The target is an ArpU family phage transcriptional regulator from Paenibacillus, possibly a single domain of it.

Target sequence: MLATINRAETRKRVESVLAVAKLYRKAGAVRREMRTTLAYIPRYHGATHKVGKPVEETAVHNVEREQYMKTVHDNVTKAIAHLGEAERGVIERCYLSPQNSTPDYLLCHEMNVSERTFRRIKARGVMELAFLLGLEVYAE

Starting nanobody, numbered sequentially along the chain: QVQLQESGGGLVQAGGSLRLSCAASGNISRFLRIGWYRQAPGKEREFVAAIFVVFGPDYADSVKGRFTISRDNAKNTVYLQMNSLKPEDTAVYYCASSLRDYWGQGTQVTVSS

Modelled complex:
């Protein structure tokens, strides 16, 4: 039995998961800056969130959203560790960099590879992540 | 390390129902995906259903409309509700983590005609 993969839908799933992982990394950077500021004031971490219903509701939603994003990020990170070095590098730089996105053609130059080779490595990394994470979508 | 344990298997007549449970020793919400698989004697293990943090659930065509996967984070458990069971559903059912690096021991489901 030869099931055909819907590559476009599979890629969409992988990219959605990677986008969430990227947001977690960006939110982590913001939280560290906030914790540094708040650590100057409270004796124990988390003490600044003990009053105000809008603050409590925001804190609860942030915890639940953070847990969800952390779950996605940790699973993605584990799967990326199984990729080959080239695929991991491309996935990290294309999808997970917290800085401004670098266009693919510039990444090709930084990595000293042709655009064709870069696209091949990227596609392979995306599809391998799909299989590792169980995200593949089948046509039919 | 997280351990997964299936339960809820048994013998049931065709047309009946069973609910399988997959309990985790650790926090089950840390898995992007928990999947159910089944293996009949002499056959390869096959996909049944999966539940995700990000997406709606996936089902194998052979079980769509009859099986429902769900998750209870408070009980650290994923459930597979199996309705309208057929003899063809007879198998050992396993749950597995997103990378399929953690598997349960399996639970036997037997559907008599």
């Amino acid at each position: 039995m030869l099931a055909t993969i819907n590559r476009a839908e599979t890629r969409k799933r992988v990219e959605s998961v990677l986008a969430v992982a990227k947001l977690y990394r960006k939110a982590g950077a913001v939280r560290r800056e906030m914790r540094t500021t708040l650590a100057y004031i409270p004796r124990y971490h988390g003490a600044t969130h003990k009053v105000g219903k809008p603050v409590e509701e925001t804190a609860v939603h942030n915890v639940e959203r953070e847990q969800y994003m952390k779950t996605v990020h940790d699973n993605v990170t584990k799967a990326i560790a199984h990729l080959g070095e080239a695929e991991r590098g491309v996935i990290e730089r294309c999808y997970l960099s917290p800085q401004n996105s670098t266009p693919d053609y510039l990444l090709c130059h930084e990595m000293n590879v042709s655009e064709r080779t870069f696209r091949r490595i990227k596609a392979r990394g995306v599809m391998e992540l799909a299989f590792l994470l169980g995200l593949e979508v089948y046509a039919e | 390390q997280v351990q997964l344990q299936e339960s809820g298997g048994g013998l049931v007549q065709a047309g009946g129902s069973l609910r399988l449970s997959c309990a985790a020793s650790g926090n089950i919400s840390r898995f992007l995906r928990i999947g159910w698989y089944r293996q009949a004697p002499g056959k390869e293990r096959e996909f049944v259903a999966a539940i995700f943090v990000v997406f709606g659930p996936d089902y194998a065509d052979s079980v769509k409309g009859r099986f429902t996967i769900s998750r209870d984070n408070a009980k650290n458990t994923v459930y597979l509700q199996m309705n309208s069971l057929k003899p063809e559903d007879t198998a050992v059912y396993y749950c597995a983590s997103s990378l399929r690096d953690y598997w349960g021991q399996g639970t036997q489901v037997t559907v008599s005609s």

All structures and binding effects here are computed, not measured.

What happens with Phe55Leu in the nanobody's CDR2, where the phenylalanine packs against the target's Arg13, Ser16, Val17 and Leu135?

Prediction: The mutation is expected to hurt, and the mutant cannot be placed reliably on the target. Leucine probably covers this patch less well than a broad, flat ring. The starting design remains the reference.

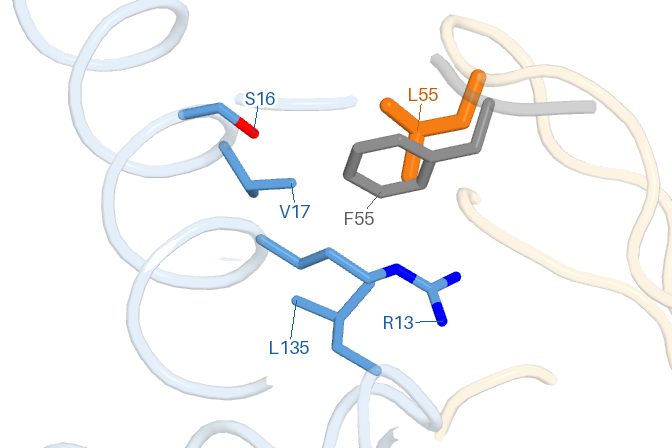
Phe55Leu near target Arg13, Ser16, Val17 and Leu135, with the old side chain gray, the new one orange and target residues blue. The close-ups each come from a single predicted structure, whose polar contacts are dashed; the discussion ignores those that don't recur across predictions.

CDR2's Val53 rests against target Tyr68. How does Val53Ile fare?

Prediction: Predicted affinity is higher, and this mutant becomes the reference. Isoleucine keeps Tyr68 and also reaches Thr71 and Val72, suggesting that its extra carbon fills spare room along the target helix.

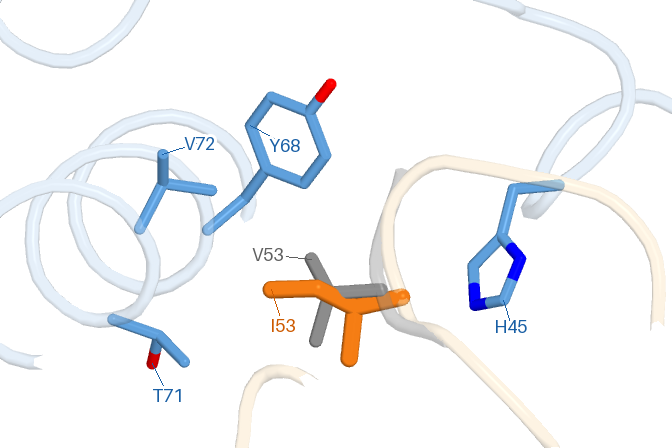
Val53Ile with target Tyr68, Thr71 and Val72.

What about Gly56Asp, at a CDR2 position with no steady target contact?

Prediction: It is predicted to be advantageous and joins Ile53 in the reference. The aspartate only grazes target Arg13. Charge attraction or a steadier loop could contribute, but so faint a contact does not explain the result.

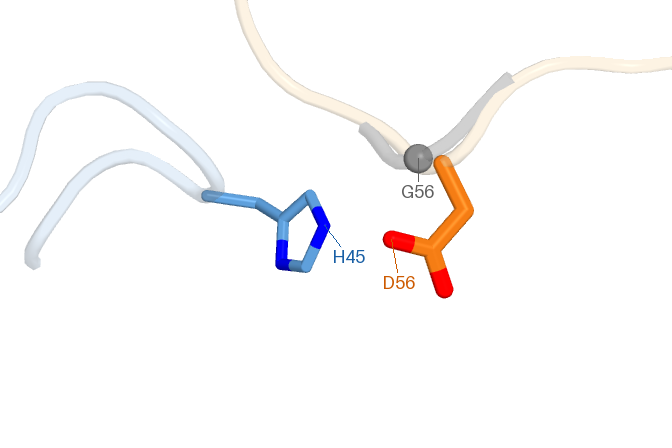
Gly56Asp with target His45.

What if Leu32Ile, Phe55Leu, Asp58Leu and Arg100Tyr come together? CDR1's Leu32 packs on target Asn75 and Leu133 and hydrogen-bonds to Asn75 through its backbone. Phe55 covers target Arg13, Val17 and Leu135, Asp58 in CDR2 forms a salt bridge with Arg13, and CDR3's Arg100 bonds to the backbone of target Phe131.

Prediction: A large predicted loss follows, with no trustworthy binding arrangement. Phe55Leu was unfavorable alone, and leucine cannot keep a salt bridge, but the blame cannot be apportioned.

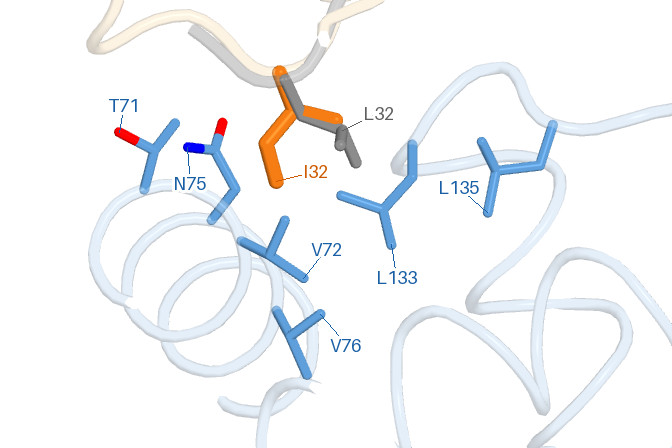
Leu32Ile, laid onto the earlier design's pose, with target Val72, Asn75 and Leu133.

How do Leu32Phe, Phe55Tyr, Leu99Pro and Arg100Lys do as a set? Leu32, Phe55 and Arg100 have the contacts just described, while CDR3's Leu99 lies against target Lys78, Ala79 and Leu132.

Prediction: The set is predicted to be severely damaging and yields no dependable complex. Proline might distort CDR3, but no single mutation can be held responsible.

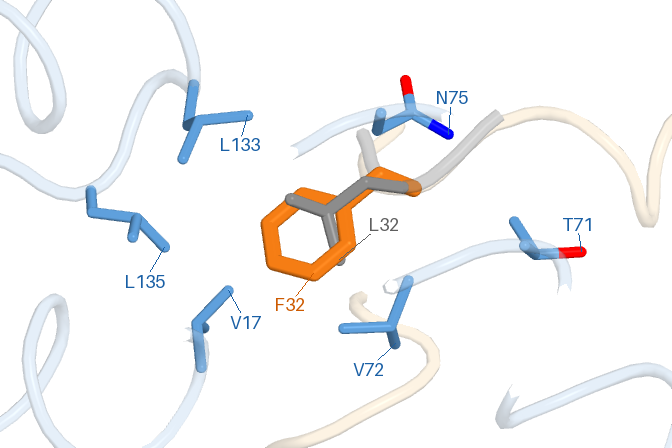
Leu32Phe with target Val17, Val72, Asn75, Leu133 and Leu135.

Phe52 in CDR2 packs on target Arg13 and Leu135. What does Phe52Tyr, which adds a hydroxyl, do?

Prediction: Predicted affinity is lower. Tyrosine keeps Leu135 and hydrogen-bonds to target Arg13 and the Gly134 backbone. In CDR3, Ser98 gains target Leu133 and Arg100 pairs with target Glu136, but Asp101 loses its salt bridge to target Lys78. Fitting the larger side chain may shift the binder at a cost the new bonds do not repay.

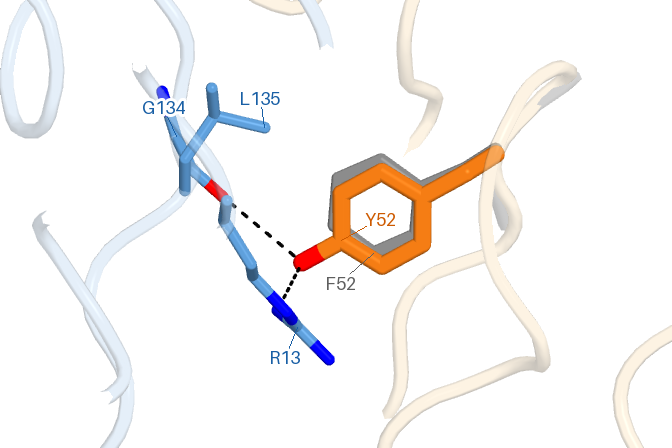
Phe52Tyr with target Arg13, Gly134 and Leu135.

CDR1's Arg33 lies against target Gly134 and hydrogen-bonds to its backbone. What follows from Arg33Gly?

Prediction: This is expected to hurt. Glycine makes no steady contact, and CDR3 rearranges: Leu99 trades target Ala79 and Leu132 for Asn75 and Leu133, Arg100 pairs with target Glu136, and Ser98 loses its bond to Asn75. The long arginine probably helps anchor the binder on this target loop.

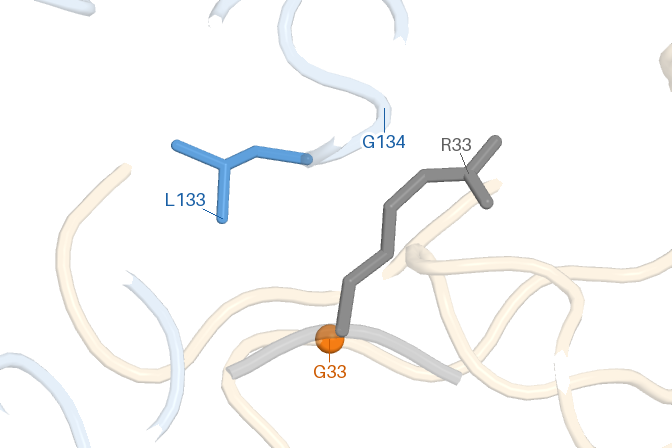
Arg33Gly with target Leu133 and Gly134.

What of Leu32Asn, Arg33Lys, Val54Met and Asp101Gly combined? Leu32 contacts target Asn75 and Leu133, Arg33 holds Gly134, CDR2's Val54 brushes Val72, and Asp101 pairs with Lys78.

Prediction: Predicted affinity is far lower, and the mutant's position on the target is uncertain. Losing both a hydrophobic side chain and a salt bridge could matter, though the individual effects are unresolved.

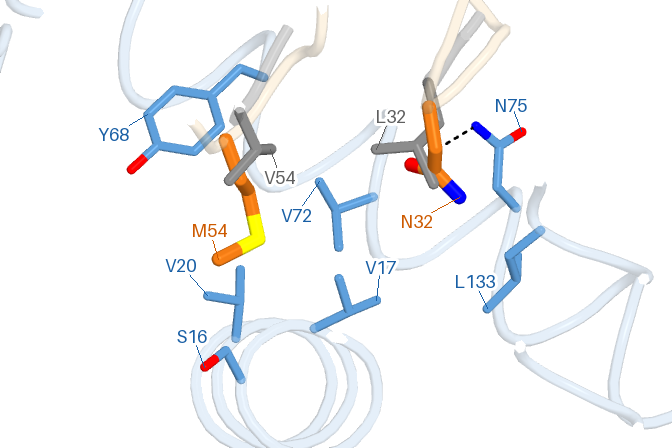
Val54Met and Leu32Asn with target Val17, Tyr68, Val72, Asn75 and Leu133.

How does Phe52Trp fare, putting a double ring where phenylalanine meets target Arg13 and Leu135?

Prediction: It brings a large predicted loss and no reliable pose. Together with the tyrosine result, this suggests little room for anything bigger than phenylalanine.

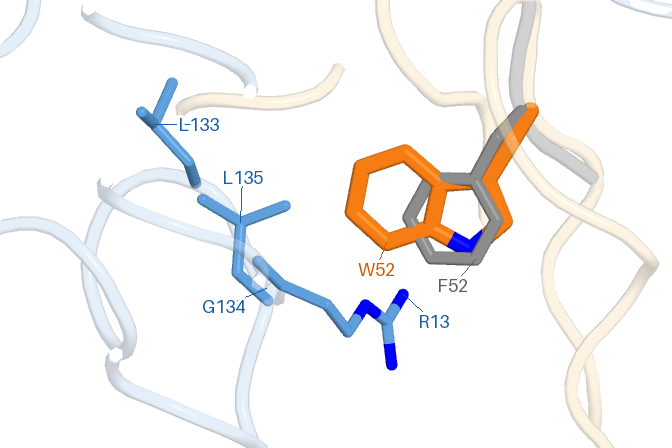
Phe52Trp with target Arg13, Leu133, Gly134 and Leu135.

Ser98 in CDR3 hydrogen-bonds to target Asn75. What is the effect of Ser98Glu?

Prediction: The mutation is predicted to be highly damaging. Glutamate still bonds to Asn75 and now packs on it and on target Leu133, but the binder's Leu32 loses its backbone bond to Asn75. A longer, charged side chain may crowd this spot and be costly to bury.

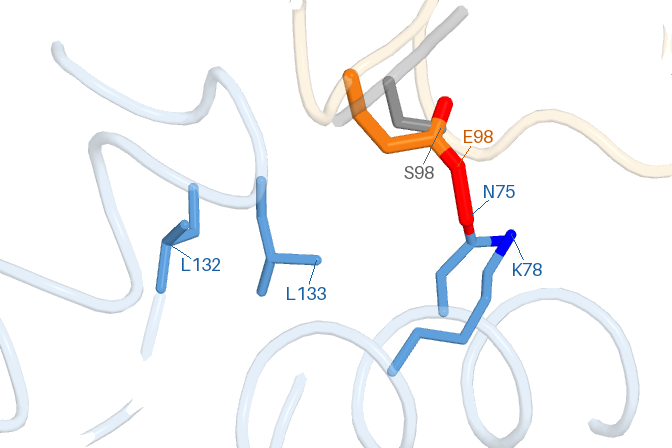
Ser98Glu with target Asn75, Lys78, Leu132 and Leu133.

What if CDR2 takes Phe52Asn, Ile53Val, Val54Pro and Asp56Gly? Phe52 packs on target Arg13 and Leu135, and Ile53 on Tyr68, Thr71 and Val72, while Val54 and Asp56 lightly touch Val72 and Arg13, respectively.

Prediction: This is expected to hurt badly, and no convincing complex emerges. The mutant undoes both earlier gains, and proline may bend the loop, but the contributions cannot be separated.

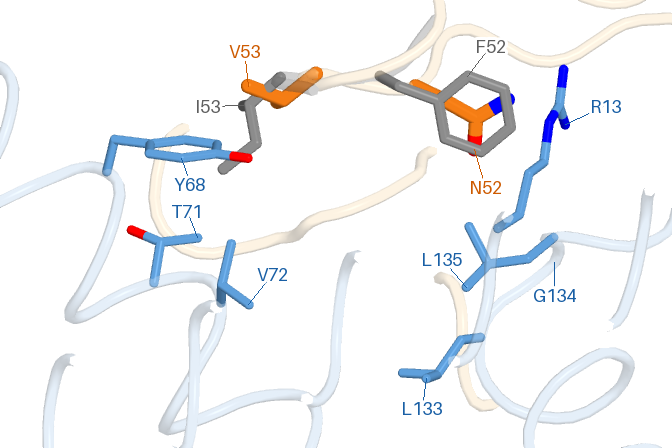
Ile53Val and Phe52Asn with target Arg13, Tyr68, Val72 and Leu135.

Arg100 in CDR3 hydrogen-bonds to the backbone of target Phe131. How does Arg100His compare?

Prediction: The result is a predicted loss. Histidine only skims Phe131, probably being too short to keep the bond. The binder's Phe55 picks up target Ser16, without making up the difference.

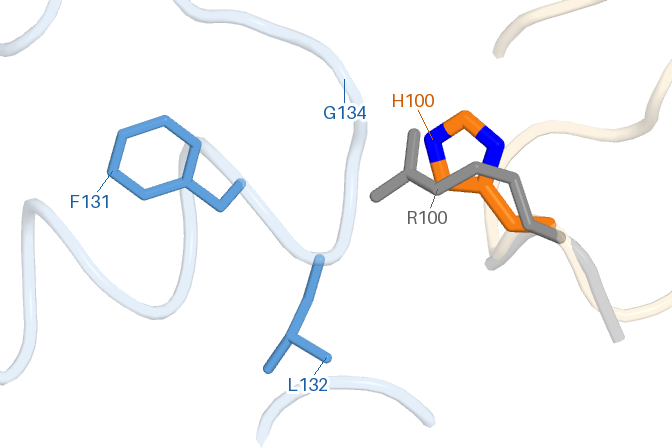
Arg100His with target Phe131, Leu132 and Gly134.

What does Phe55Val do, where the CDR2 ring covers target Arg13, Val17 and Leu135?

Prediction: Predicted affinity is much lower, with no clear docking position. Valine is smaller still than leucine, reinforcing the inference that this patch needs a broad side chain.

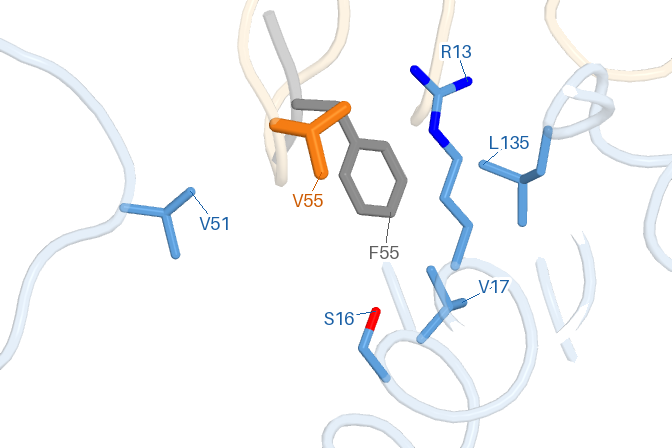
Phe55Val with target Arg13, Ser16, Val17 and Leu135.

How do Arg30Ser, Leu32Phe and Ile34Met in CDR1 fare with Phe52His in CDR2? Arg30 and Leu32 both bond through their backbones to target Asn75, and Leu32 also packs on Asn75 and Leu133. Ile34 has no steady contact, and Phe52 sits against target Arg13 and Leu135.

Prediction: The combination is a predicted gain and becomes the reference. Phe32 spreads across target Val17, Val72, Asn75, Leu133 and Leu135, although both backbone bonds disappear. Ser30 and His52 touch the target only lightly, and Met34 still has no steady contact. Elsewhere, Phe55 gains target Ser16, Leu99 gains Leu133 but loses Ala79, and Arg100 adds a bond to the Leu132 backbone. Phe32 plausibly fills a hydrophobic hollow, but it was never tried alone and also appeared in an unfavorable set, so the credit belongs to the group.

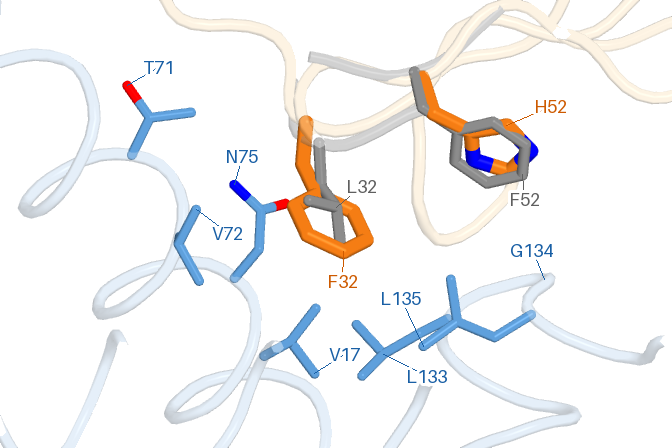
Leu32Phe and Phe52His with target Val17, Val72, Asn75, Leu133 and Leu135.

CDR3's Leu99 now packs on target Lys78 and Leu133. What happens with Leu99Val?

Prediction: It is predicted to be very damaging, so the reference stands. Valine just brushes target Leu132, while Ser98 loses its bond to target Asn75 and Arg100 loses both bonds to the target backbone. Leucine's reach appears to seat the whole loop.

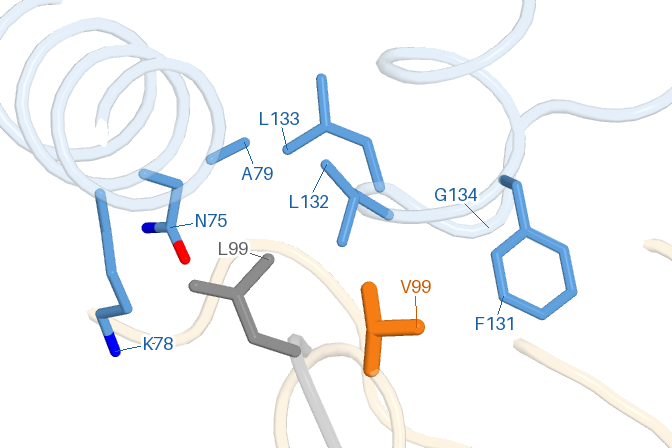
Leu99Val with target Asn75, Lys78, Phe131, Leu132 and Leu133.

The best design carries Arg30Ser, Leu32Phe, Ile34Met, Phe52His, Val53Ile and Gly56Asp. Its predicted affinity is far higher than the starting nanobody's, and its modelled interface is moderately confident.

Final sequence: QVQLQESGGGLVQAGGSLRLSCAASGNISSFFRMGWYRQAPGKEREFVAAIHIVFDPDYADSVKGRFTISRDNAKNTVYLQMNSLKPEDTAVYYCASSLRDYWGQGTQVTVSS

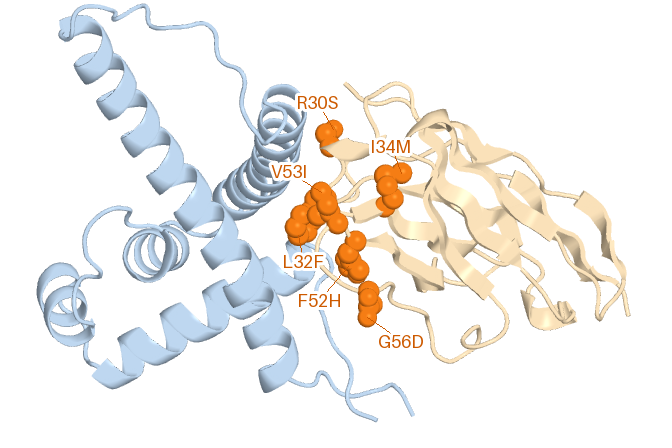
The final complex, with the target pale blue, the binder pale orange and side chains that differ from the start as orange spheres.

Against this target, the predictions favor well-fitted hydrophobic side chains: Phe55 over target Arg13, Ser16, Val17 and Leu135, Ile53 along target Tyr68 and Thr71, and Leu99 against target Lys78 and Leu133. Phe32 spans the target's helices and loop, though its support comes only in combination with Ser30, Met34 and His52.

Around this packing, they favor long arginines at binder positions 33 and 100 to reach the target backbone at Gly134, Phe131 and Leu132, a small serine at 98 for target Asn75, and aspartate at 56. Asp58 and Asp101 keep salt bridges to target Arg13 and Lys78, though neither was mutated alone. The predictions disfavor smaller side chains at 33, 55, 99 and 100, rings larger than phenylalanine at 52, and glutamate at 98, even where a mutation adds contacts.